Target, a suppressor of fused domain protein from Massilia: MMSDQAGSDTTHDGWDAIDASLARLYPGQQPRHVGTVLRASMGGGDPLDGISVYRSTQGLPHWHYVTYGLSELYGKESGDPDDSGYGLELTLRLLALPGETEAPSWPFNFMHNLARYVFRTGNVFADGHWMTANGPIALGTPTAICSMAFASDPELPAIDTVNGRVEFLQVVGLTIG

Starting minibinder, 74 residues: MSYALNGDNSKVQIFEDEDGDIELSFFSPGLTPKERREKPQELKKLLKEYAEQGKTLEEMINLLLQKGLIREEQ

Structure prediction before any mutation:
């Protein structure tokens, strides 16, 4: 018996699942969402639909960036029912400077380049993983970020979506003096 | 430079980042969740079409203004 193919090809179930997690964390807050329209490079497609940023006032005020696109945002296309896409989205937290009313822009480029690196290499990050930042990944950062570490985001537990599991991995930039 | 959607109190920015990529930043509290998901996709699609025609970023923005899809903030 062939499987039922009557499922919706136009669903936004993966996108909605991420939004639901962030709505629980930041009730009533609307994010700023930034997506790439056109890449300067001739390379393949963009792995991300975009990056949302929220302002957090839990503890020290900070900006909380979340990627959309390393997981399957729409209909299920992979054969692996356990993981949505790569099974993860990246997050990054950046202290808000006094008087700062808009999130800094540099994390958008940084996180996009990190996601493109993940797609090219096929590396699946996990809690406790680290790597050396170089060249394109480090470009445009306000500090000399030389390496980075990955840890489960402390406020965004992994979720189960209709497309599979999504884990939120926080990226922490490390400088080497 | 900031723009707004016509008929909405929004903030739309279209800019070139450090890698030369064209980015669309979108914040529109007056839209439904569905519209907030869909409006950026509509703008991206049109901007991509303009880029395929060889338009510069300035020309792309001017075309969106001429079509009334965005307006300058006051």
């Amino acid at each position: 018996m062939m499987s039922d193919q009557a499922g919706s090809d136009t669903t936004h179930d993966g996108w909605d699942a991420i939004d639901a997690s962030l709505a629980r964390l930041y009730p009533g807050q609307q994010p700023r969402h930034v997506g790439t329209v056109l890449r300067a490079s001739m390379g393949g497609g963009d792995p991300l639909d975009g990056i949302s940023v929220y302002r957090s006032t839990q503890g020290l005020p900070h900006w909380h960036y979340v990627t959309y696109g390393l997981s399957e945002l729409y209909g299920k296309e992979s054969g692996d029912p356990d993981d949505s896409g790569y099974g993860l989205e990246l997050t990054l937290r950046l202290l808000a400077l006094p008087g700062e009313t808009e999130a800094p822009s540099w994390p958008f480029n940084f996180m996009h380049n990190l996601a493109r690196y993940v797609f090219r290499t096929g590396n699946v990050f996990a809690d406790g993983h680290w790597m050396t930042a170089n060249g394109p990944i480090a470009l445009g950062t306000p500090t000399a970020i030389c390496s980075m570490a990955f840890a489960s985001d402390p406020e965004l537990p992994a979720i189960d979506t209709v497309n599979g599991r999504v884990e939120f991995l926080q990226v922490v930039g490390l400088t080497i003096g | 430079m900031s723009y707004a959607l016509n008929g909405d109190n929004s903030k739309v920015q279209i800019f070139e980042d450090e890698d030369g990529d064209i980015e669309l930043s979108f914040f529109s509290p007056g839209l439904t969740p569905k519209e907030r998901r869909e409006k950026p996709q509509e703008l991206k699609k049109l901007l991509k079409e303009y880029a395929e025609q060889g338009k510069t970023l300035e020309e792309m923005i001017n075309l969106l203004l001429q079509k009334g899809l965005i307006r300058e903030e006051q």

The site centers on a target strand running from Arg32 to Thr36, with a loop at each end and helical residues such as Trp15 and Arg116 nearby. The binder's third strand pairs with this stretch through backbone hydrogen bonds, and its first helix lies alongside. All structures here are predicted, and every outcome is calculated from them rather than measured. Each candidate is compared with the parent sequence, the best design up to that point.

Candidate 1 carries p.Gly20Ala, p.Leu24Ala and p.Phe26Met, and ranks far worse. In the parent sequence, Leu24 and Phe26 pair through their backbones with target Gly35 and His33. Other side chains could in principle keep those bonds, but no reliable complex emerges, and the cause cannot be assigned to one edit.

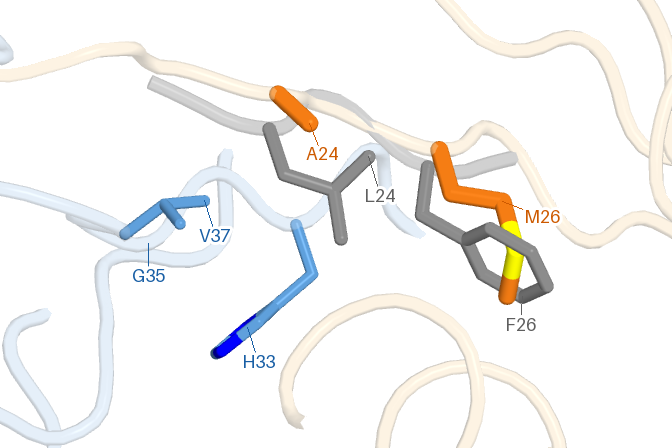
Edits p.Leu24Ala and p.Phe26Met, laid onto the parent's pose near target His33, Gly35 and Val37, with old side chains gray, new ones orange and target residues blue. Dashes in these pictures mark polar contacts in a single prediction; some don't hold up in repeat predictions, and the text doesn't count them.

Candidate 2 combines p.Glu23Lys and p.Phe27Gln in the pairing strand, and the calculation favors it. Lys23 still hydrogen-bonds to target Thr36, and adds packing on target Val34 and a hydrogen bond to target His112, despite nearing the like-charged Arg116. Gln27 keeps the ring's packing on target Pro31 and Arg32 while bonding to the backbone of target Gln30. Long, polar side chains seem to suit these positions because they can both pack and bond. Both edits enter the parent sequence.

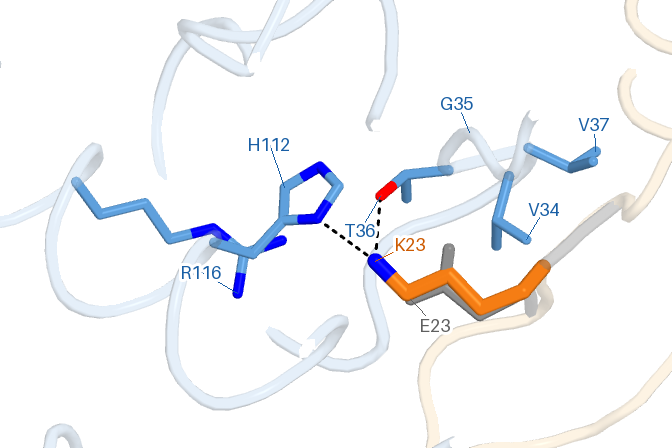
Edit p.Glu23Lys with target Val34, Thr36, His112 and Arg116.

With p.Asp17His, p.Lys44Phe and p.Lys48Val, candidate 3 ranks worse. His17 now rests against target Asn109, and Val48 remains marginal to the interface. On the helix, Phe44 covers target Gly35 through Val37 but cannot make the lysine's hydrogen bond to the backbone of target Asp49. The extra packing may not repay that loss.

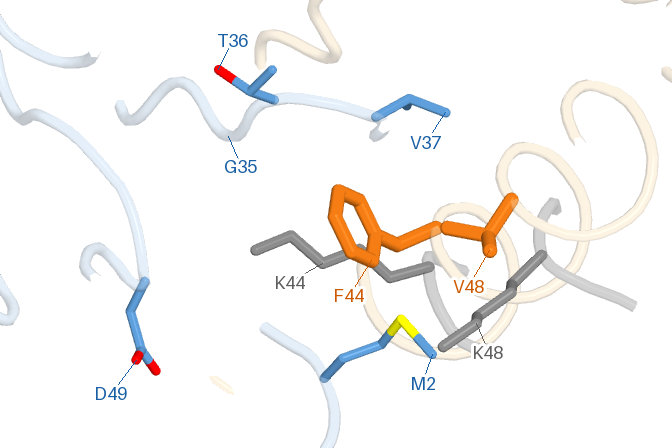
Edits p.Lys44Phe and p.Lys48Val with target Gly35, Thr36, Val37 and Asp49.

Candidate 4 introduces p.Lys11Tyr, p.Asp21Glu, p.Pro29Ala and p.Lys44Gln, and is strongly disfavored by the calculation. No dependable pose is found. Two lysines are removed, one that formed a salt bridge with target Glu102 and one that reached target Asp49, so lost positive charge is a possible cause.

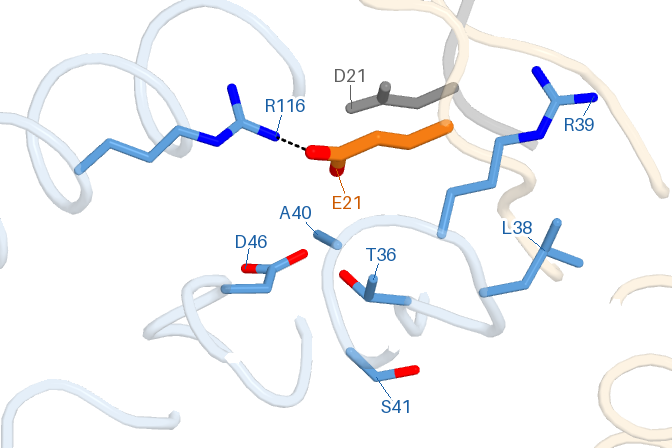
Edit p.Asp21Glu with target Arg39, Ala40, Asp46 and Arg116.

The edits in candidate 5 are p.Leu24Phe, p.Gln27Ala and p.Arg36Lys, and it ranks far worse. Gln27 and Arg36 both bonded to target Gln30, while Leu24 paired with target Gly35. Disturbing two anchors at one end of the strand could matter, though the placement is too uncertain to tell.

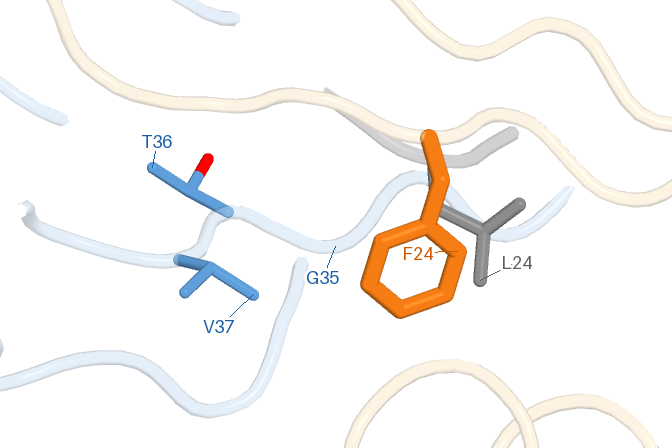
Edit p.Leu24Phe with target Gly35, Thr36 and Val37.

Candidate 6 brings together p.Asp21Asn, p.Lys23Asp, p.Leu63Ile and p.Glu72Lys. The calculation strongly disfavors it and settles on no credible complex. Asparagine lacks the charge that linked Asp21 to target Arg116, and aspartate lacks the reach of Lys23 across target Val34 and Thr36. The other two positions had no consistent target contact.

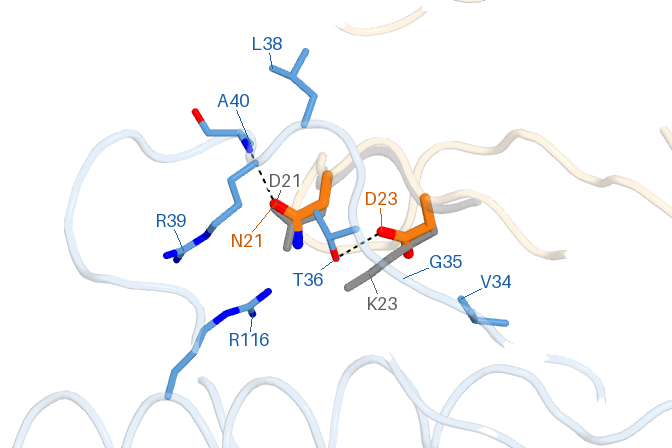
Edits p.Asp21Asn and p.Lys23Asp with target Val34, Thr36, Arg39 and Arg116.

Candidate 7, with p.Asp19Ser, p.Leu24Tyr and p.Lys44Arg, ranks far better. Arg44 forms a salt bridge with target Asp49 and a hydrogen bond to the backbone of target Thr36, as its broad guanidinium group allows. Tyr24 keeps the strand pairing and also packs on target Gly35, where the absence of a side chain leaves room for a ring. In the binder's loop, Ser19 hydrogen-bonds to target Arg116, replacing the aspartate's salt bridge and its bond to target Asn113. The credit is shared, and all three edits are carried forward.

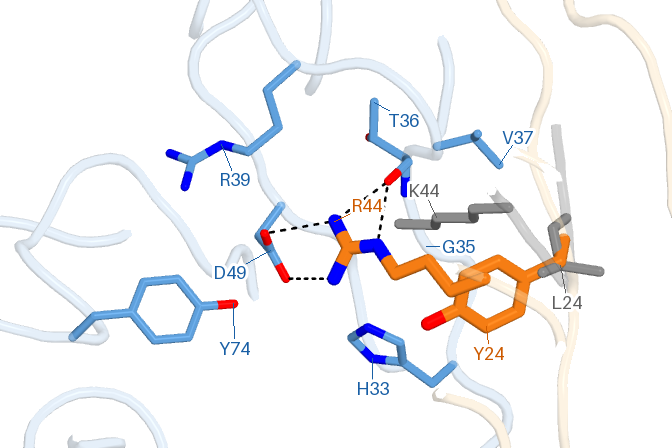
Edits p.Lys44Arg and p.Leu24Tyr with target Gly35, Thr36 and Asp49.

Candidate 8 adds p.Asp21Glu, p.Ile22Thr, p.Phe26Met and p.Pro40Phe, and is favored by the calculation. The pose shifts. Pro40 had no lasting target contact, whereas Phe40 packs against target Trp15, His33 and Val34, a surface well suited to an aromatic ring. The longer Glu21 keeps the salt bridge to target Arg116, packs on target Thr36 and is no longer close to the like-charged Asp46. Thr22 and Met26 preserve the backbone pairing. Glu21 and Met26 each appeared earlier in a poorly ranked candidate, which shows how little a group's result says about one member. This becomes the parent sequence.

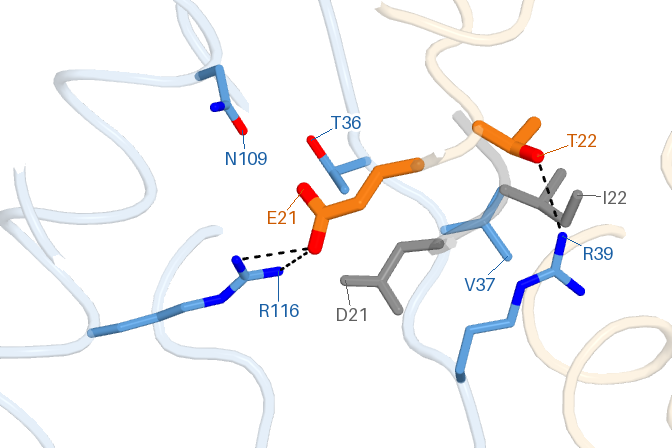
Edits p.Ile22Thr and p.Asp21Glu with target Thr36, Val37 and Arg116.

Pairing p.Thr22Tyr with p.Tyr24Gln, candidate 9 ranks far worse and has no trustworthy pose. Tyr24 had covered target Gly35 through Val37, and Thr22 sat against target Val37. Glutamine gives up the ring, while tyrosine may be too bulky at position 22.

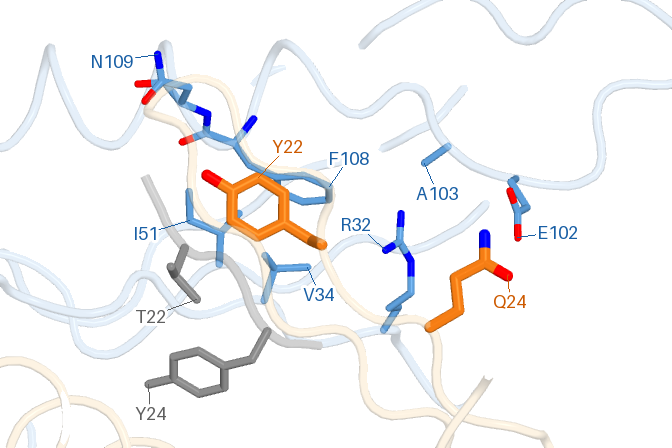
Edits p.Thr22Tyr and p.Tyr24Gln, laid onto the parent's pose, with target Arg32, Val34, Phe108 and Asn109.

Candidate 10 contains p.Ser25Met, p.Phe40Ala, p.Arg44Phe and p.Ala51Arg, and the calculation strongly disfavors it. Met25 packs as serine did, and Arg51 only grazes the target. Ala40, however, loses the patch at target Trp15, and Phe44 trades the salt bridge with target Asp49 for packing on target Val37 and Met42. The binder moves, and its Glu21 parts from target Arg116. Losing both helix anchors plausibly drives the shift.

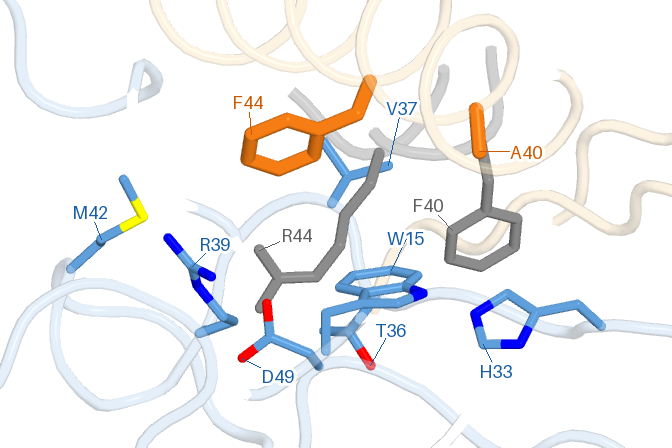
Edits p.Arg44Phe and p.Phe40Ala with target Trp15, His33, Val37, Met42 and Asp49.

Candidate 11 alters the helix with p.Arg36Lys, p.Phe40Leu, p.Gln41Val and p.Arg44Lys. It ranks worse. Lys36 exchanges a hydrogen bond to target Gln30 for a salt bridge with target Asp19. Leu40 retains target Trp15 and His33 but misses Val34, and Val41 cannot make the glutamine's bonds to target His12 and Tyr74. Lys44 bonds to the backbone of target Leu48 instead of bridging to Asp49. Keeping charge or hydrophobicity apparently does not guarantee the same fit.

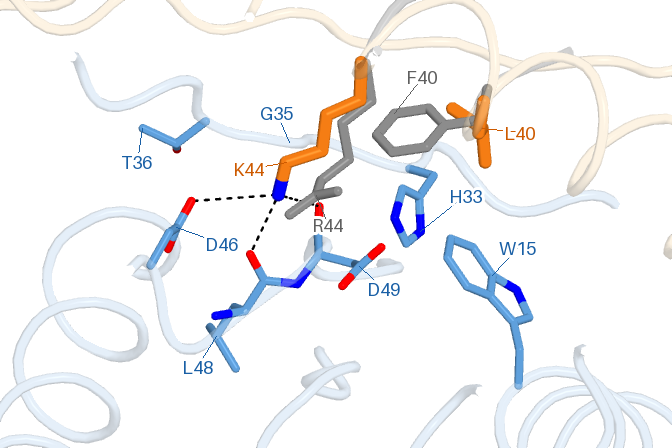
Edits p.Phe40Leu and p.Arg44Lys with target Trp15, His33, Leu48 and Asp49.

For candidate 12, the edits p.Thr22His, p.Pro33Arg and p.Leu47Tyr give a far worse ranking. His22 and Tyr47 keep their predecessors' contacts with target Val37, and Arg33 gains a salt bridge with target Asp19, so these contacts do not explain the result. The pose does shift, taking binder Ser25 off target Arg32 and Val34, perhaps because two larger residues now crowd target Val37.

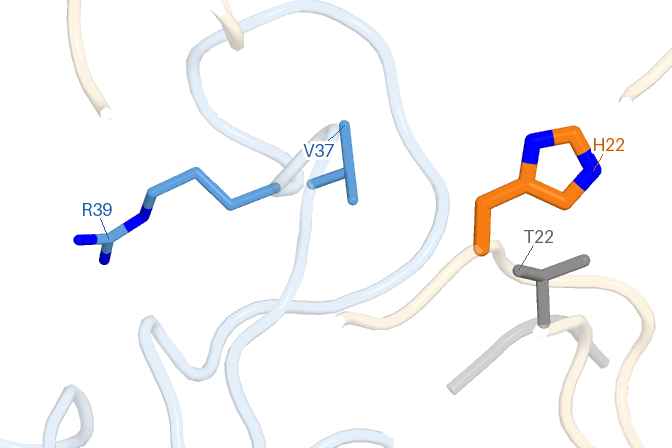
Edit p.Thr22His with target Val37 and Arg39.

Candidate 13 makes the edits p.Glu21Leu, p.Met26Leu and p.Phe40Asn, and is heavily disfavored, with no convincing pose. Leucine cannot form the salt bridge from position 21 to target Arg116, and the small, polar asparagine is a poor substitute for a ring against target Trp15. Any effect on the pairing of position 26 with target His33 is unresolved.

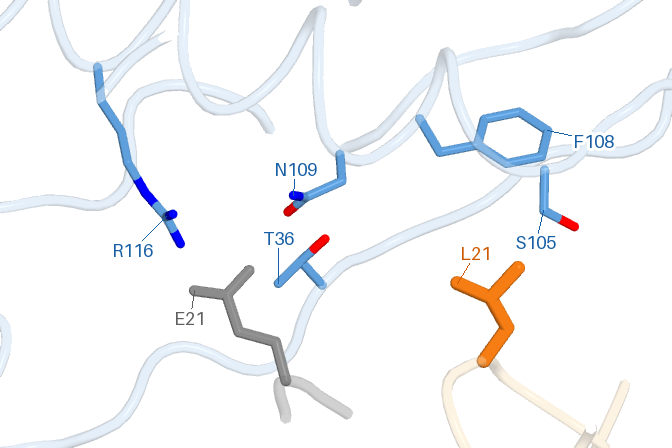
Edit p.Glu21Leu, laid onto the parent's pose, with target Thr36, Phe108 and Arg116.

Candidate 14, bearing p.Lys23Leu, p.Ser25Thr and p.Arg44Gln, ranks far worse, and its placement is uncertain. Leucine lacks the amine with which Lys23 bonded to target Thr36, and glutamine has no charge to offer target Asp49. Threonine also adds a branch where Ser25 met target Arg32 and Val34. Any of these could contribute.

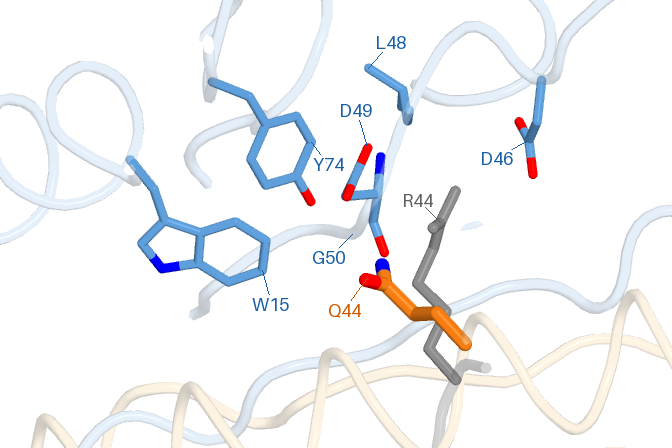
Edit p.Arg44Gln, laid onto the parent's pose, with target Asp46, Leu48 and Asp49.

In candidate 15, p.Glu21Trp, p.Phe40Gln and p.Gln41Ile are strongly disfavored by the calculation. No reliable complex results. The edits remove the charge facing target Arg116, the ring on target Trp15 and the amide that bonded to target His12 and Tyr74, probably too much to lose at once.

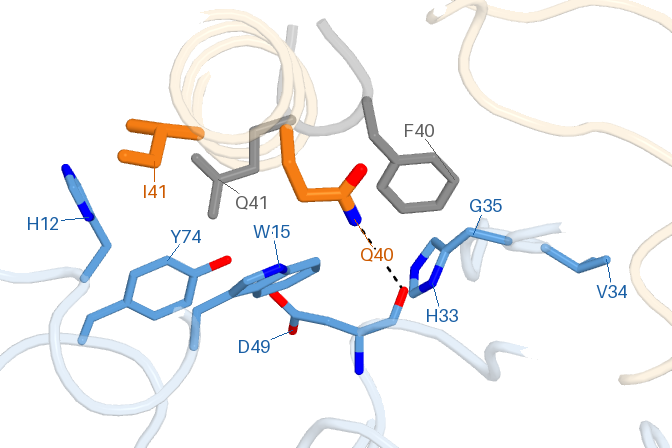
Edits p.Phe40Gln and p.Gln41Ile with target His12, Trp15, His33 and Tyr74.

Candidate 16 tests p.Glu18Lys, p.Arg44Tyr and p.Ala51Leu, and ranks far worse. Lys18 stays peripheral, and Leu51 gains packing on target Val37 and Leu38. Tyr44 leaves target Asp49 to pack on target Val37 and bond to its backbone. As in candidate 10, the pose shifts and binder Glu21 loses target Arg116 while approaching target Asp46. The repetition suggests that Arg44 helps hold the whole binder in position.

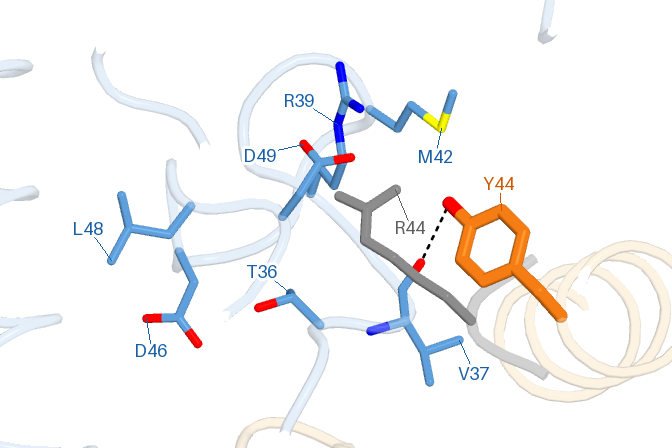
Edit p.Arg44Tyr with target Thr36, Val37, Met42 and Asp49.

The best design overall is candidate 8, which retains the edits of candidates 2 and 7. It ranks far better than the start, and its interface is predicted with confidence.

Final sequence: MSYALNGDNSKVQIFEDESGETKYSMQSPGLTPKERREKFQELRKLLKEYAEQGKTLEEMINLLLQKGLIREEQ

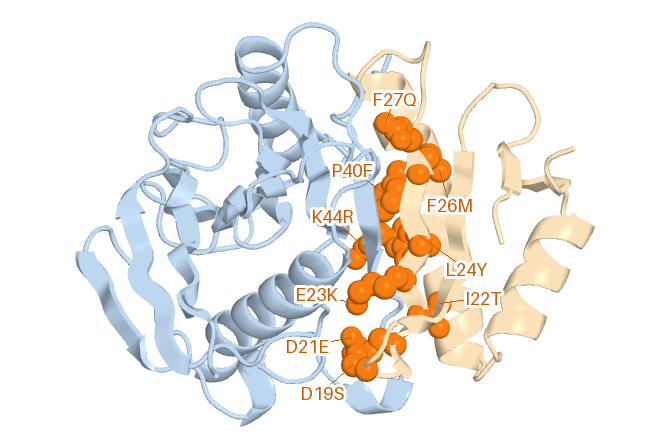
The final complex, with the target pale blue, the binder pale orange and side chains that differ from the start shown as orange spheres.

The predictions favor a binder strand whose positions 22, 24 and 26 pair with the backbone of target Val37, Gly35 and His33. They favor a compact residue at 22, tyrosine at 24, long polar side chains at 23 and 27, and an acid at 21 facing target Arg116. On the helix, they favor phenylalanine at 40 against target Trp15, glutamine at 41 for target His12 and Tyr74, and arginine at 44 for target Asp49. Binder Arg36 and Arg37 complete the interface at target Gln30 and Asp16.

Candidates rank worse when they carry a ring at 22, an uncharged residue at 21 or 44, or a replacement for Phe40. Because edits always came in groups, these preferences are inferred, but together they argue against trading a well-placed salt bridge for extra hydrophobic packing.